# Fitting a nanobody to a DUF429 domain-containing protein

This site on a DUF429 domain-containing protein posed a mixed chemical problem. Its strands presented aliphatic and aromatic side chains, while the neighboring helix carried asparagine, histidine and glutamine. A binder had to cover the nonpolar surface while replacing the hydrogen bonds that polar groups lose when water is displaced.

Target sequence: MLNHKPFVVVGVDLAGSPRRPTGVCVLYGIKALTHIAFTDEEILNPIHQTQPDIVPIDAPLSLPNRRKTIHDRSGEHLRDCDRELQKRGIRFFPVTLGPMRMLTERGIALKGKIEEMGYRTVECYPGGAQDVWGIPRQRRDIKGLWLGLKKLGVRGLTETMTGDELDAVTAALVGRWFLLGKGEMLGGEEGIVMPSDNRKSKT

Starting nanobody: QVQLQESGGGLVQPGGSLRLSCAASGSSVEEMLVGWYRQPPGKQREWVATILPDGKTIYADSVKGRFAISRDNAKNTVYLQMNDLKPEDTAVYYCNALAPGTSSWGQGTQVTVSS

Modelled complex:
């Protein structure tokens, strides 16, 4: 009956190393509070502090079939969720691509820590979600992204937010949409959460 | 830049009470997400309580009903009222603040619960 439950969601735009900035968004209801983190401890702090209902992470959180580690040179390049994105024409990078390997390794490790704390993680892809919502990705038009998130109902956005922070807001909003029944999991239990795609509505 | 200073720690008997203070400068506590953490001797730092910018409060199960977090906007200070203290509450207590675009830790204040 009621659609406006006051969820707390912590969205993470994860960098591949602690020497690069990670965007973090606490979304409490529809209000966003963001900051930049570097270390895993700094990323975990708002998760400890808020007991979030879900933690969407912009990083691969699983490996392709028949790979035991991200460094395994045998096995598949694409995960089942990657194939689902491909079918929908959403651009993405395979987990085996060089820069994606460090990000994937960190993402899987961070997922483990968060789930040990008792919180649910999901993989998200802010660029893909922005495509589905028809708002620009940060590299194309960061002001348009900011305006688009406001139009989607997010409060508390500031004019000084970086692209990393806005992608963290996107991740958190996708998590909120998923909790509200307005999202979908692509590629099975260890897949990617996305906002529901209007292209599927014709069925 | 946000700076935080904890105070109010000390030695207290089991069953006693203390009020910790986290005084902030550089930003308004009304815009902050403020959490209390504690680090027991020889253990990892653990989360205790949080106050959100809208004033909502969240507590770890181990302290629910005994601890209360609050703030005084005029003094730009967040408090942790700790009642019915137990020996296992002995720790260094830290506050952490998330303000728009930044995160900061205080230096900590010692709480010792012993007879």
């Amino acid at each position: 009956m009621l659609n406006h439950k006051p969820f707390v969601v912590v969205g993470v735009d994860l960098a591949g190393s602690p020497r690069r900035p990670t965007g973090v968004c606490v979304l409490y209801g529809i209000k966003a509070l963001t900051h930049i983190a570097f270390t895993d401890e700094e990323i975990l702090n708002p998760i400890h502090q808020t007991q979030p209902d879900i933690v969407p992470i912009d990083a691969p959180l699983s490996l392709p079939n028949r790979r035991k580690t991200i460094h395994d040179r045998s096995g598949e390049h694409l995960r089942d969720c990657d194939r689902e994105l491909q079918k929908r024409g959403i651009r993405f990078f395979p987990v085996t691509l060089g820069p994606m390997r460090m990000l994937t390794e960190r993402g899987i490790a961070l997922k483990g820590k968060i789930e040990e704390m008792g919180y649910r993680t999901v993989e998200c892809y802010p660029g893909g979600a922005q495509d589905v919502w028809g708002i620009p990705r940060q590299r194309r038009d960061i002001k348009g992204l900011w305006l688009g998130l406001k139009k989607l109902g997010v409060r508390g956005l500031t004019e000084t937010m970086t692209g990393d922070e806005l992608d963290a807001v996107t991740a958190a909003l996708v998590g909120r949409w998923f909790l509200l029944g307005k999202g979908e999991m692509l590629g099975g239990e260890e897949g990617i959460v996305m906002p529901s795609d209007n292209r599927k509505s014709k069925t | 830049q946000v700076q935080l200073q904890e105070s109010g720690g000390g030695l207290v008997q089991p069953g006693g009470s203390l009020r910790l203070s986290c005084a902030a400068s550089g930003s308004s506590v009304e815009e902050m997400l403020v959490g209390w953490y504690r680090q027991p001797p020889g253990k990892q730092r653990e989360w205790v309580a949080t106050i959100l910018p809208d004033g909502k409060t969240i507590y770890a199960d181990s302290v629910k009903g005994r601890f209360a977090i609050s703030r005084d906007n005029a003094k730009n200070t967040v408090y942790l009222q700790m009642n019915d203290l137990k020996p296992e509450d002995t720790a260094v207590y830290y506050c952490n603040a998330l303000a728009p675009g930044t995160s900061s830790w205080g230096q900590g204040t010692q709480v010792t619960v012993s007879s």

All structures and binding effects described here were computed, not measured. Residues are numbered sequentially along each chain, without an antibody numbering scheme.

In the starting model, the binder's L33, Y37, W47, T50 and N96 surrounded Q49 on the target's helix. CDR2 lay against target Y28, and CDR3 ran along the strand from target L33 to H35.

## G35->Q

Binder G35, in CDR1, made only faint contact with target Q49. With glutamine there, the variant ranked far lower than the starting design and was dropped. It could not be placed reliably on the target, so contacts offered no explanation, though a long side chain may have lacked room so near Q49.

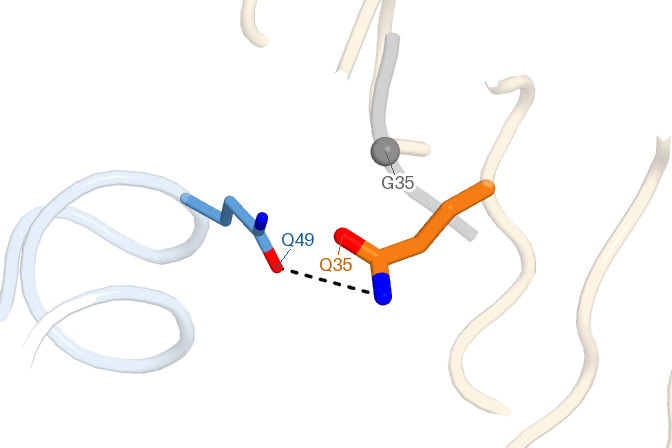
G35->Q beside target Q49, with the old residue in gray, the new one in orange and the target in blue. Here and below, any dashes link polar atoms that lie close in one sampled model; the text counts only contacts that most of the models share.

## G101->R

In CDR3, binder G101 formed a backbone-to-backbone hydrogen bond with target T34. The arginine variant was predicted to bind much more weakly and was set aside. It kept that bond, added one to the backbone of target T160 and formed a salt bridge with target E165. These gains did not explain the result; the loop may have needed a conformation that glycine adopts more easily.

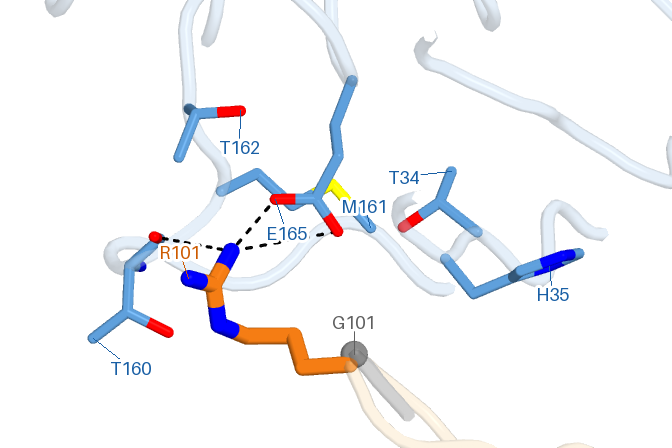
G101->R with target T34, H35, T160 and E165.

## I58->K

Binder I58, in CDR2, rested against target T50 and Q51. Lysine made a better predicted binder, which became the best design so far. K58 still lay against target T50 and now hydrogen-bonded to its backbone. Lysine probably suited this end of the helix because its carbon chain can pack while its amine reaches a free carbonyl.

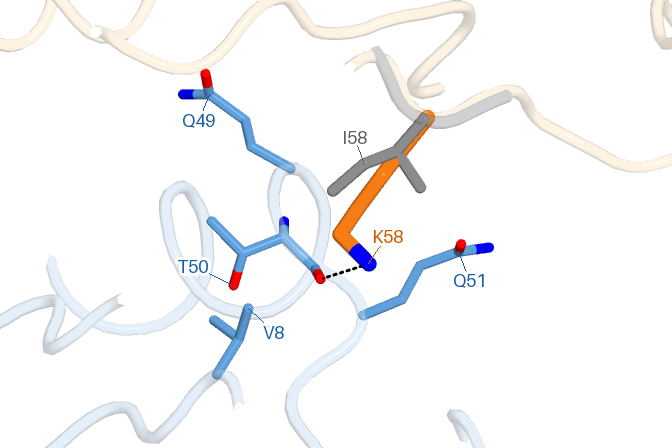
I58->K with target V8, Q49, T50 and Q51.

## L33->I

With K58 in place, the binder's L33 in CDR1 touched target V26, Q49 and T50. Changing it to isoleucine was predicted to be neutral, so leucine stayed. Isoleucine contacted target V26, L33 and T50, and its backbone hydrogen-bonded to target Q49. Elsewhere, binder D54 gained a hydrogen bond to target Y28, binder L98 traded target H35 for Q49, and binder S103 met H35 instead. The rearrangements apparently balanced out.

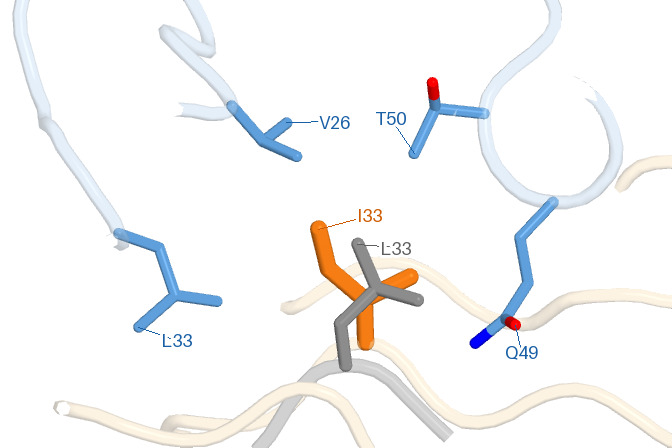
Binder L33->I with the target's V26, L33, Q49 and T50.

## G101->R alongside K58

Arginine again replaced binder G101, the backbone partner of target T34, this time in the design carrying K58. The variant was far inferior by the score. The T34 bond persisted, and the links to target T160 and E165 reappeared, suggesting a cost local to CDR3 that the change in CDR2 did not relieve.

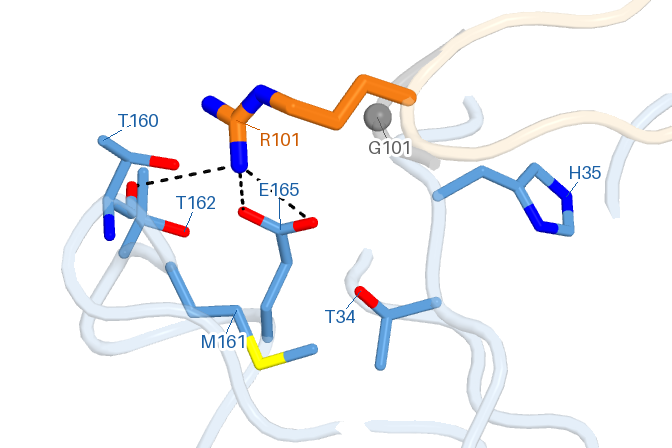
G101->R near target T34, T160, M161 and E165.

## P53->D

The ring of binder P53, in CDR2, lay against target Y28. Aspartate was predicted to be strongly deleterious, and no dependable binding orientation emerged. With no contacts to inspect, the cause remained uncertain, but a charge may have been costly where a nonpolar ring had covered tyrosine.

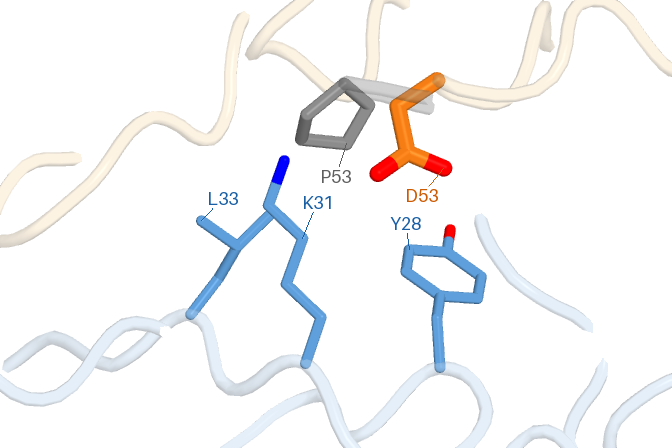
P53->D with target Y28, K31 and L33.

## T102->S

Binder T102, in CDR3, only grazed target H35. Serine, smaller by just a methyl group, gave a much poorer predicted binder. Its contact with H35 was similarly marginal, leaving the drop unexplained. Threonine's branched side chain might have helped shape the loop.

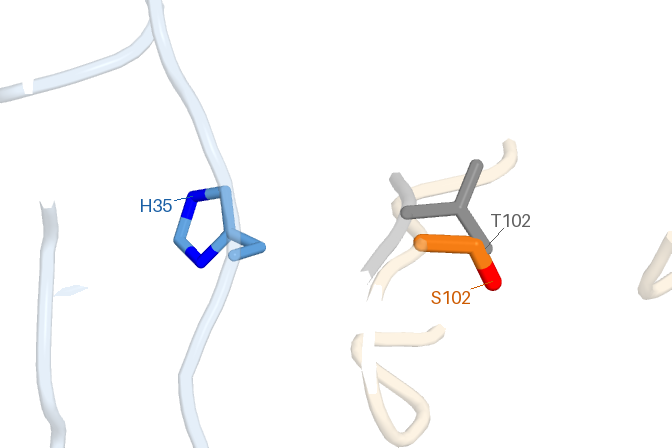
T102->S beside target H35.

## P100->G

Binder P100, also in CDR3, packed against the target's L33. The glycine variant ranked far below the best design so far. Glycine hardly reached that leucine, and packing was also lost between binder D54 and target Y28 and between binder L98 and target P46. Removing the side chain probably both reduced contact and loosened the loop.

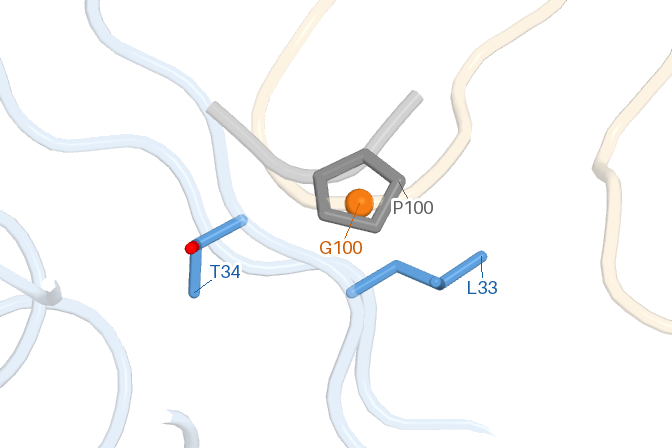
P100->G with target L33 and T34.

## D54->T

In CDR2, binder D54 sat against target Y28. With threonine in its place, the nanobody was predicted to bind more weakly. Threonine still packed against Y28, so contact alone did not account for the difference. Aspartate's charge or hydrogen-bonding geometry may have mattered.

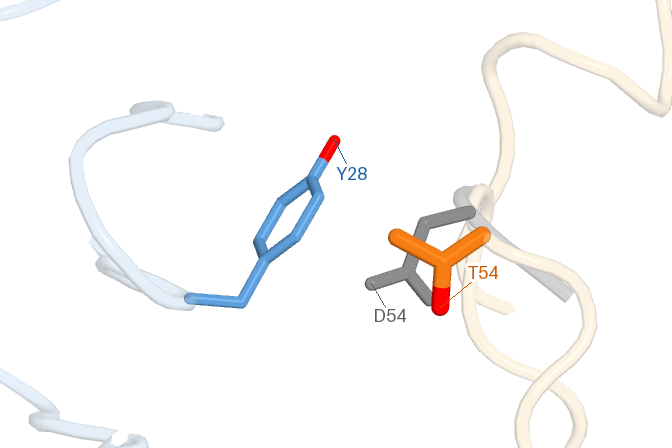
D54->T beside target Y28.

## D54->V

Valine was then placed at binder D54, the same neighbor of target Y28. This change was predicted to be strongly deleterious. Valine held no lasting contact with the target, although binder L52 now met Y28. Since valine resembles threonine in shape but lacks its hydroxyl, the larger loss suggested that polarity helped here.

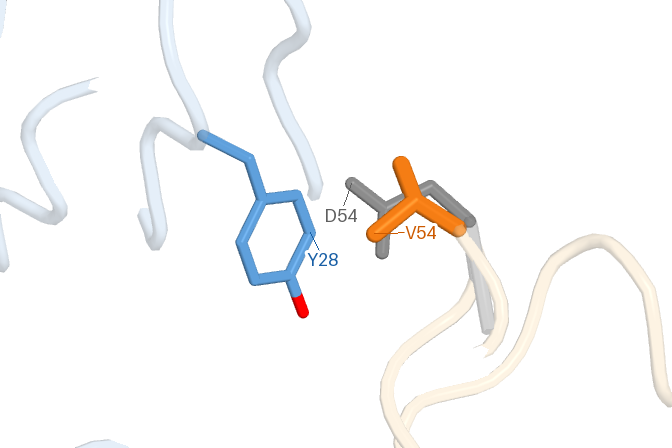
D54->V beside target Y28.

## G101->S

Serine replaced binder G101, whose backbone paired with that of target T34. The variant was a far poorer predicted binder, even though it preserved that pairing and added a hydrogen bond to target T158. A small side chain had now fared badly, as had a large one, which pointed to a need for glycine's backbone freedom.

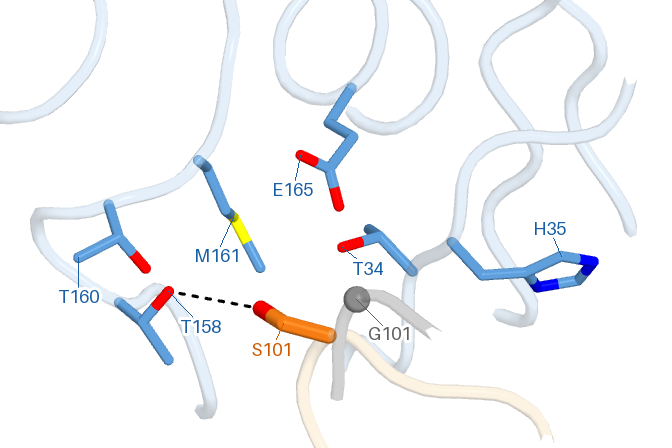
G101->S with target T34, H35, T158 and E165.

## D54->L

Binder D54, next to the ring of target Y28, was changed to leucine. The variant ranked much lower. Leucine found no stable partner on the target, and new hydrogen bonds from binder Y37 to target N45 and from binder K58 to the backbone of target Q51 did not compensate. As with valine, a nonpolar side chain seemed ill suited to this position.

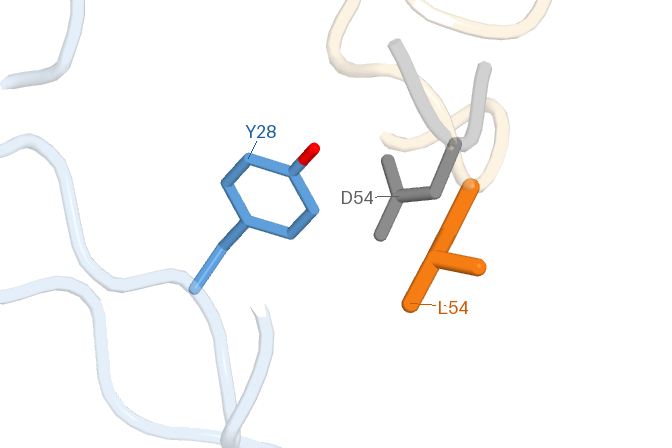
D54->L beside target Y28.

## P100->Q

Glutamine took the place of binder P100, which had leaned on target L33. Predicted binding was essentially unchanged, and proline was retained. Glutamine packed against target T34 and hydrogen-bonded to its backbone and side chain, while binder Y37 lost a hydrogen bond to target Q49. Unlike glycine, glutamine apparently supplied enough new contact to make up for the missing ring.

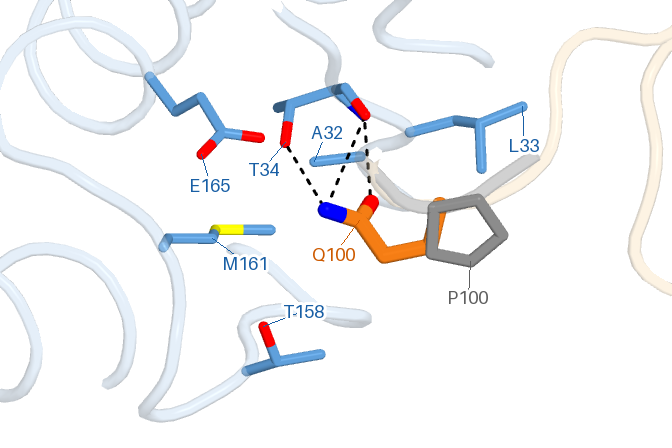
P100->Q with target A32, L33, T34 and T158.

## V34->I

Binder V34, in CDR1, lay just within reach of target Q49. The isoleucine variant was inferior by the score and was not kept. Isoleucine made no persistent target contact, but there had been little to lose. The extra bulk may instead have disturbed packing inside the nanobody.

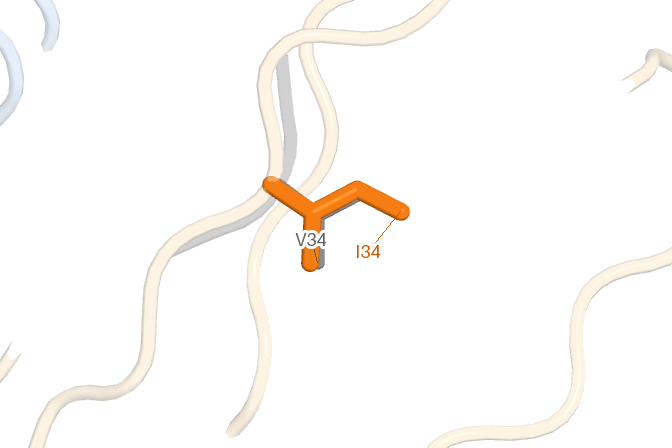
V34->I, with no target residue near enough to be drawn.

## L52->F

Binder L52, in CDR2, brushed target T50. With phenylalanine, the nanobody was predicted to bind more tightly, and this became the best design so far. The ring packed against target V8, Y28 and T50, probably covering a nonpolar patch that leucine had left largely open.

Hydrogen bonds also appeared from the backbone of binder L33 to target Q49, from binder D54 to target Y28, and from binder K58 to the backbone of target Q51. In exchange, binder L33, K58 and L98 lost packing against target V26, T50 and H35, respectively.

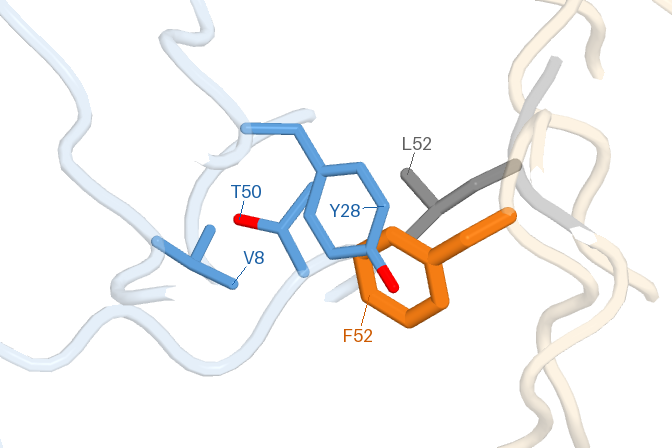
L52->F with target V8, Y28 and T50.

## P53->F

With F52 in place, binder P53, still resting on target Y28, was changed to phenylalanine. The variant ranked about level with the best design so far and was not adopted. The new ring reached target Y28, K31 and L33, while the binder's L33 shifted its packing from target Q49 and T50 to target V26 and L33. Position 53 seemed to tolerate a nonpolar ring better than a charge, but gains on the strands may have been offset at the helix.

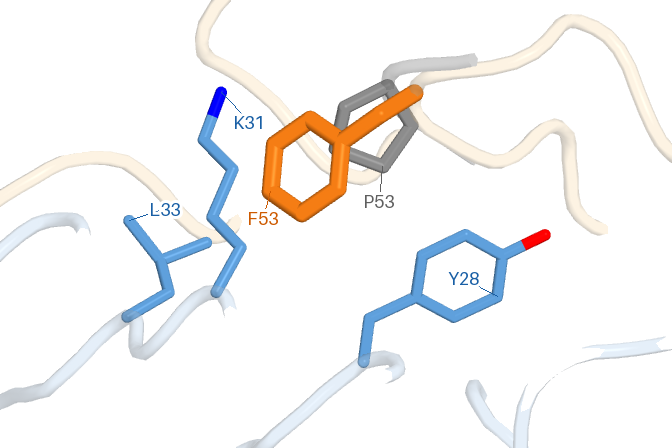
P53->F with target Y28, K31 and L33.

## I58->K and L52->F together

The best design overall carried I58->K and L52->F. It ranked far higher than the starting nanobody, and its interface was modelled with confidence.

Final sequence: QVQLQESGGGLVQPGGSLRLSCAASGSSVEEMLVGWYRQPPGKQREWVATIFPDGKTKYADSVKGRFAISRDNAKNTVYLQMNDLKPEDTAVYYCNALAPGTSSWGQGTQVTVSS

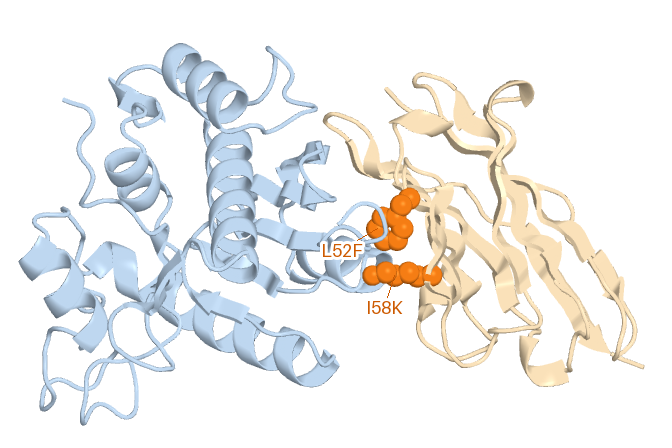
The final complex, with the target in pale blue, the binder in pale orange and the side chains from I58->K and L52->F as orange spheres.

## What this target wants from a binder

The predictions favored an interface centered on target Q49, enclosed by binder L33, Y37, T50, N96 and L98 through both packing and hydrogen bonds. Binder W47 added aromatic contact with target H48 and Q51, and binder W105 with target N45. Of these binder positions only L33 was varied, and it tolerated isoleucine.

In the binder's CDR2, the predictions favored an aromatic ring at 52 against target V8, Y28 and T50, and lysine at 58 to reach the backbone at the end of the helix, despite the nearby positive charge of target K5. Beside target Y28, they preferred proline or phenylalanine at binder 53 and aspartate at 54. In CDR3, they favored proline or glutamine at 100, glycine at 101 for backbone pairing with target T34, and threonine at 102.

The binder changes to avoid, by these predictions, were glutamine at 35, isoleucine at 34, aspartate at 53, threonine and especially valine or leucine at 54, glycine at 100, arginine or serine at 101, and serine at 102. Extra hydrogen bonds or a salt bridge did not ensure tighter predicted binding, particularly when they came at the cost of the glycine in CDR3.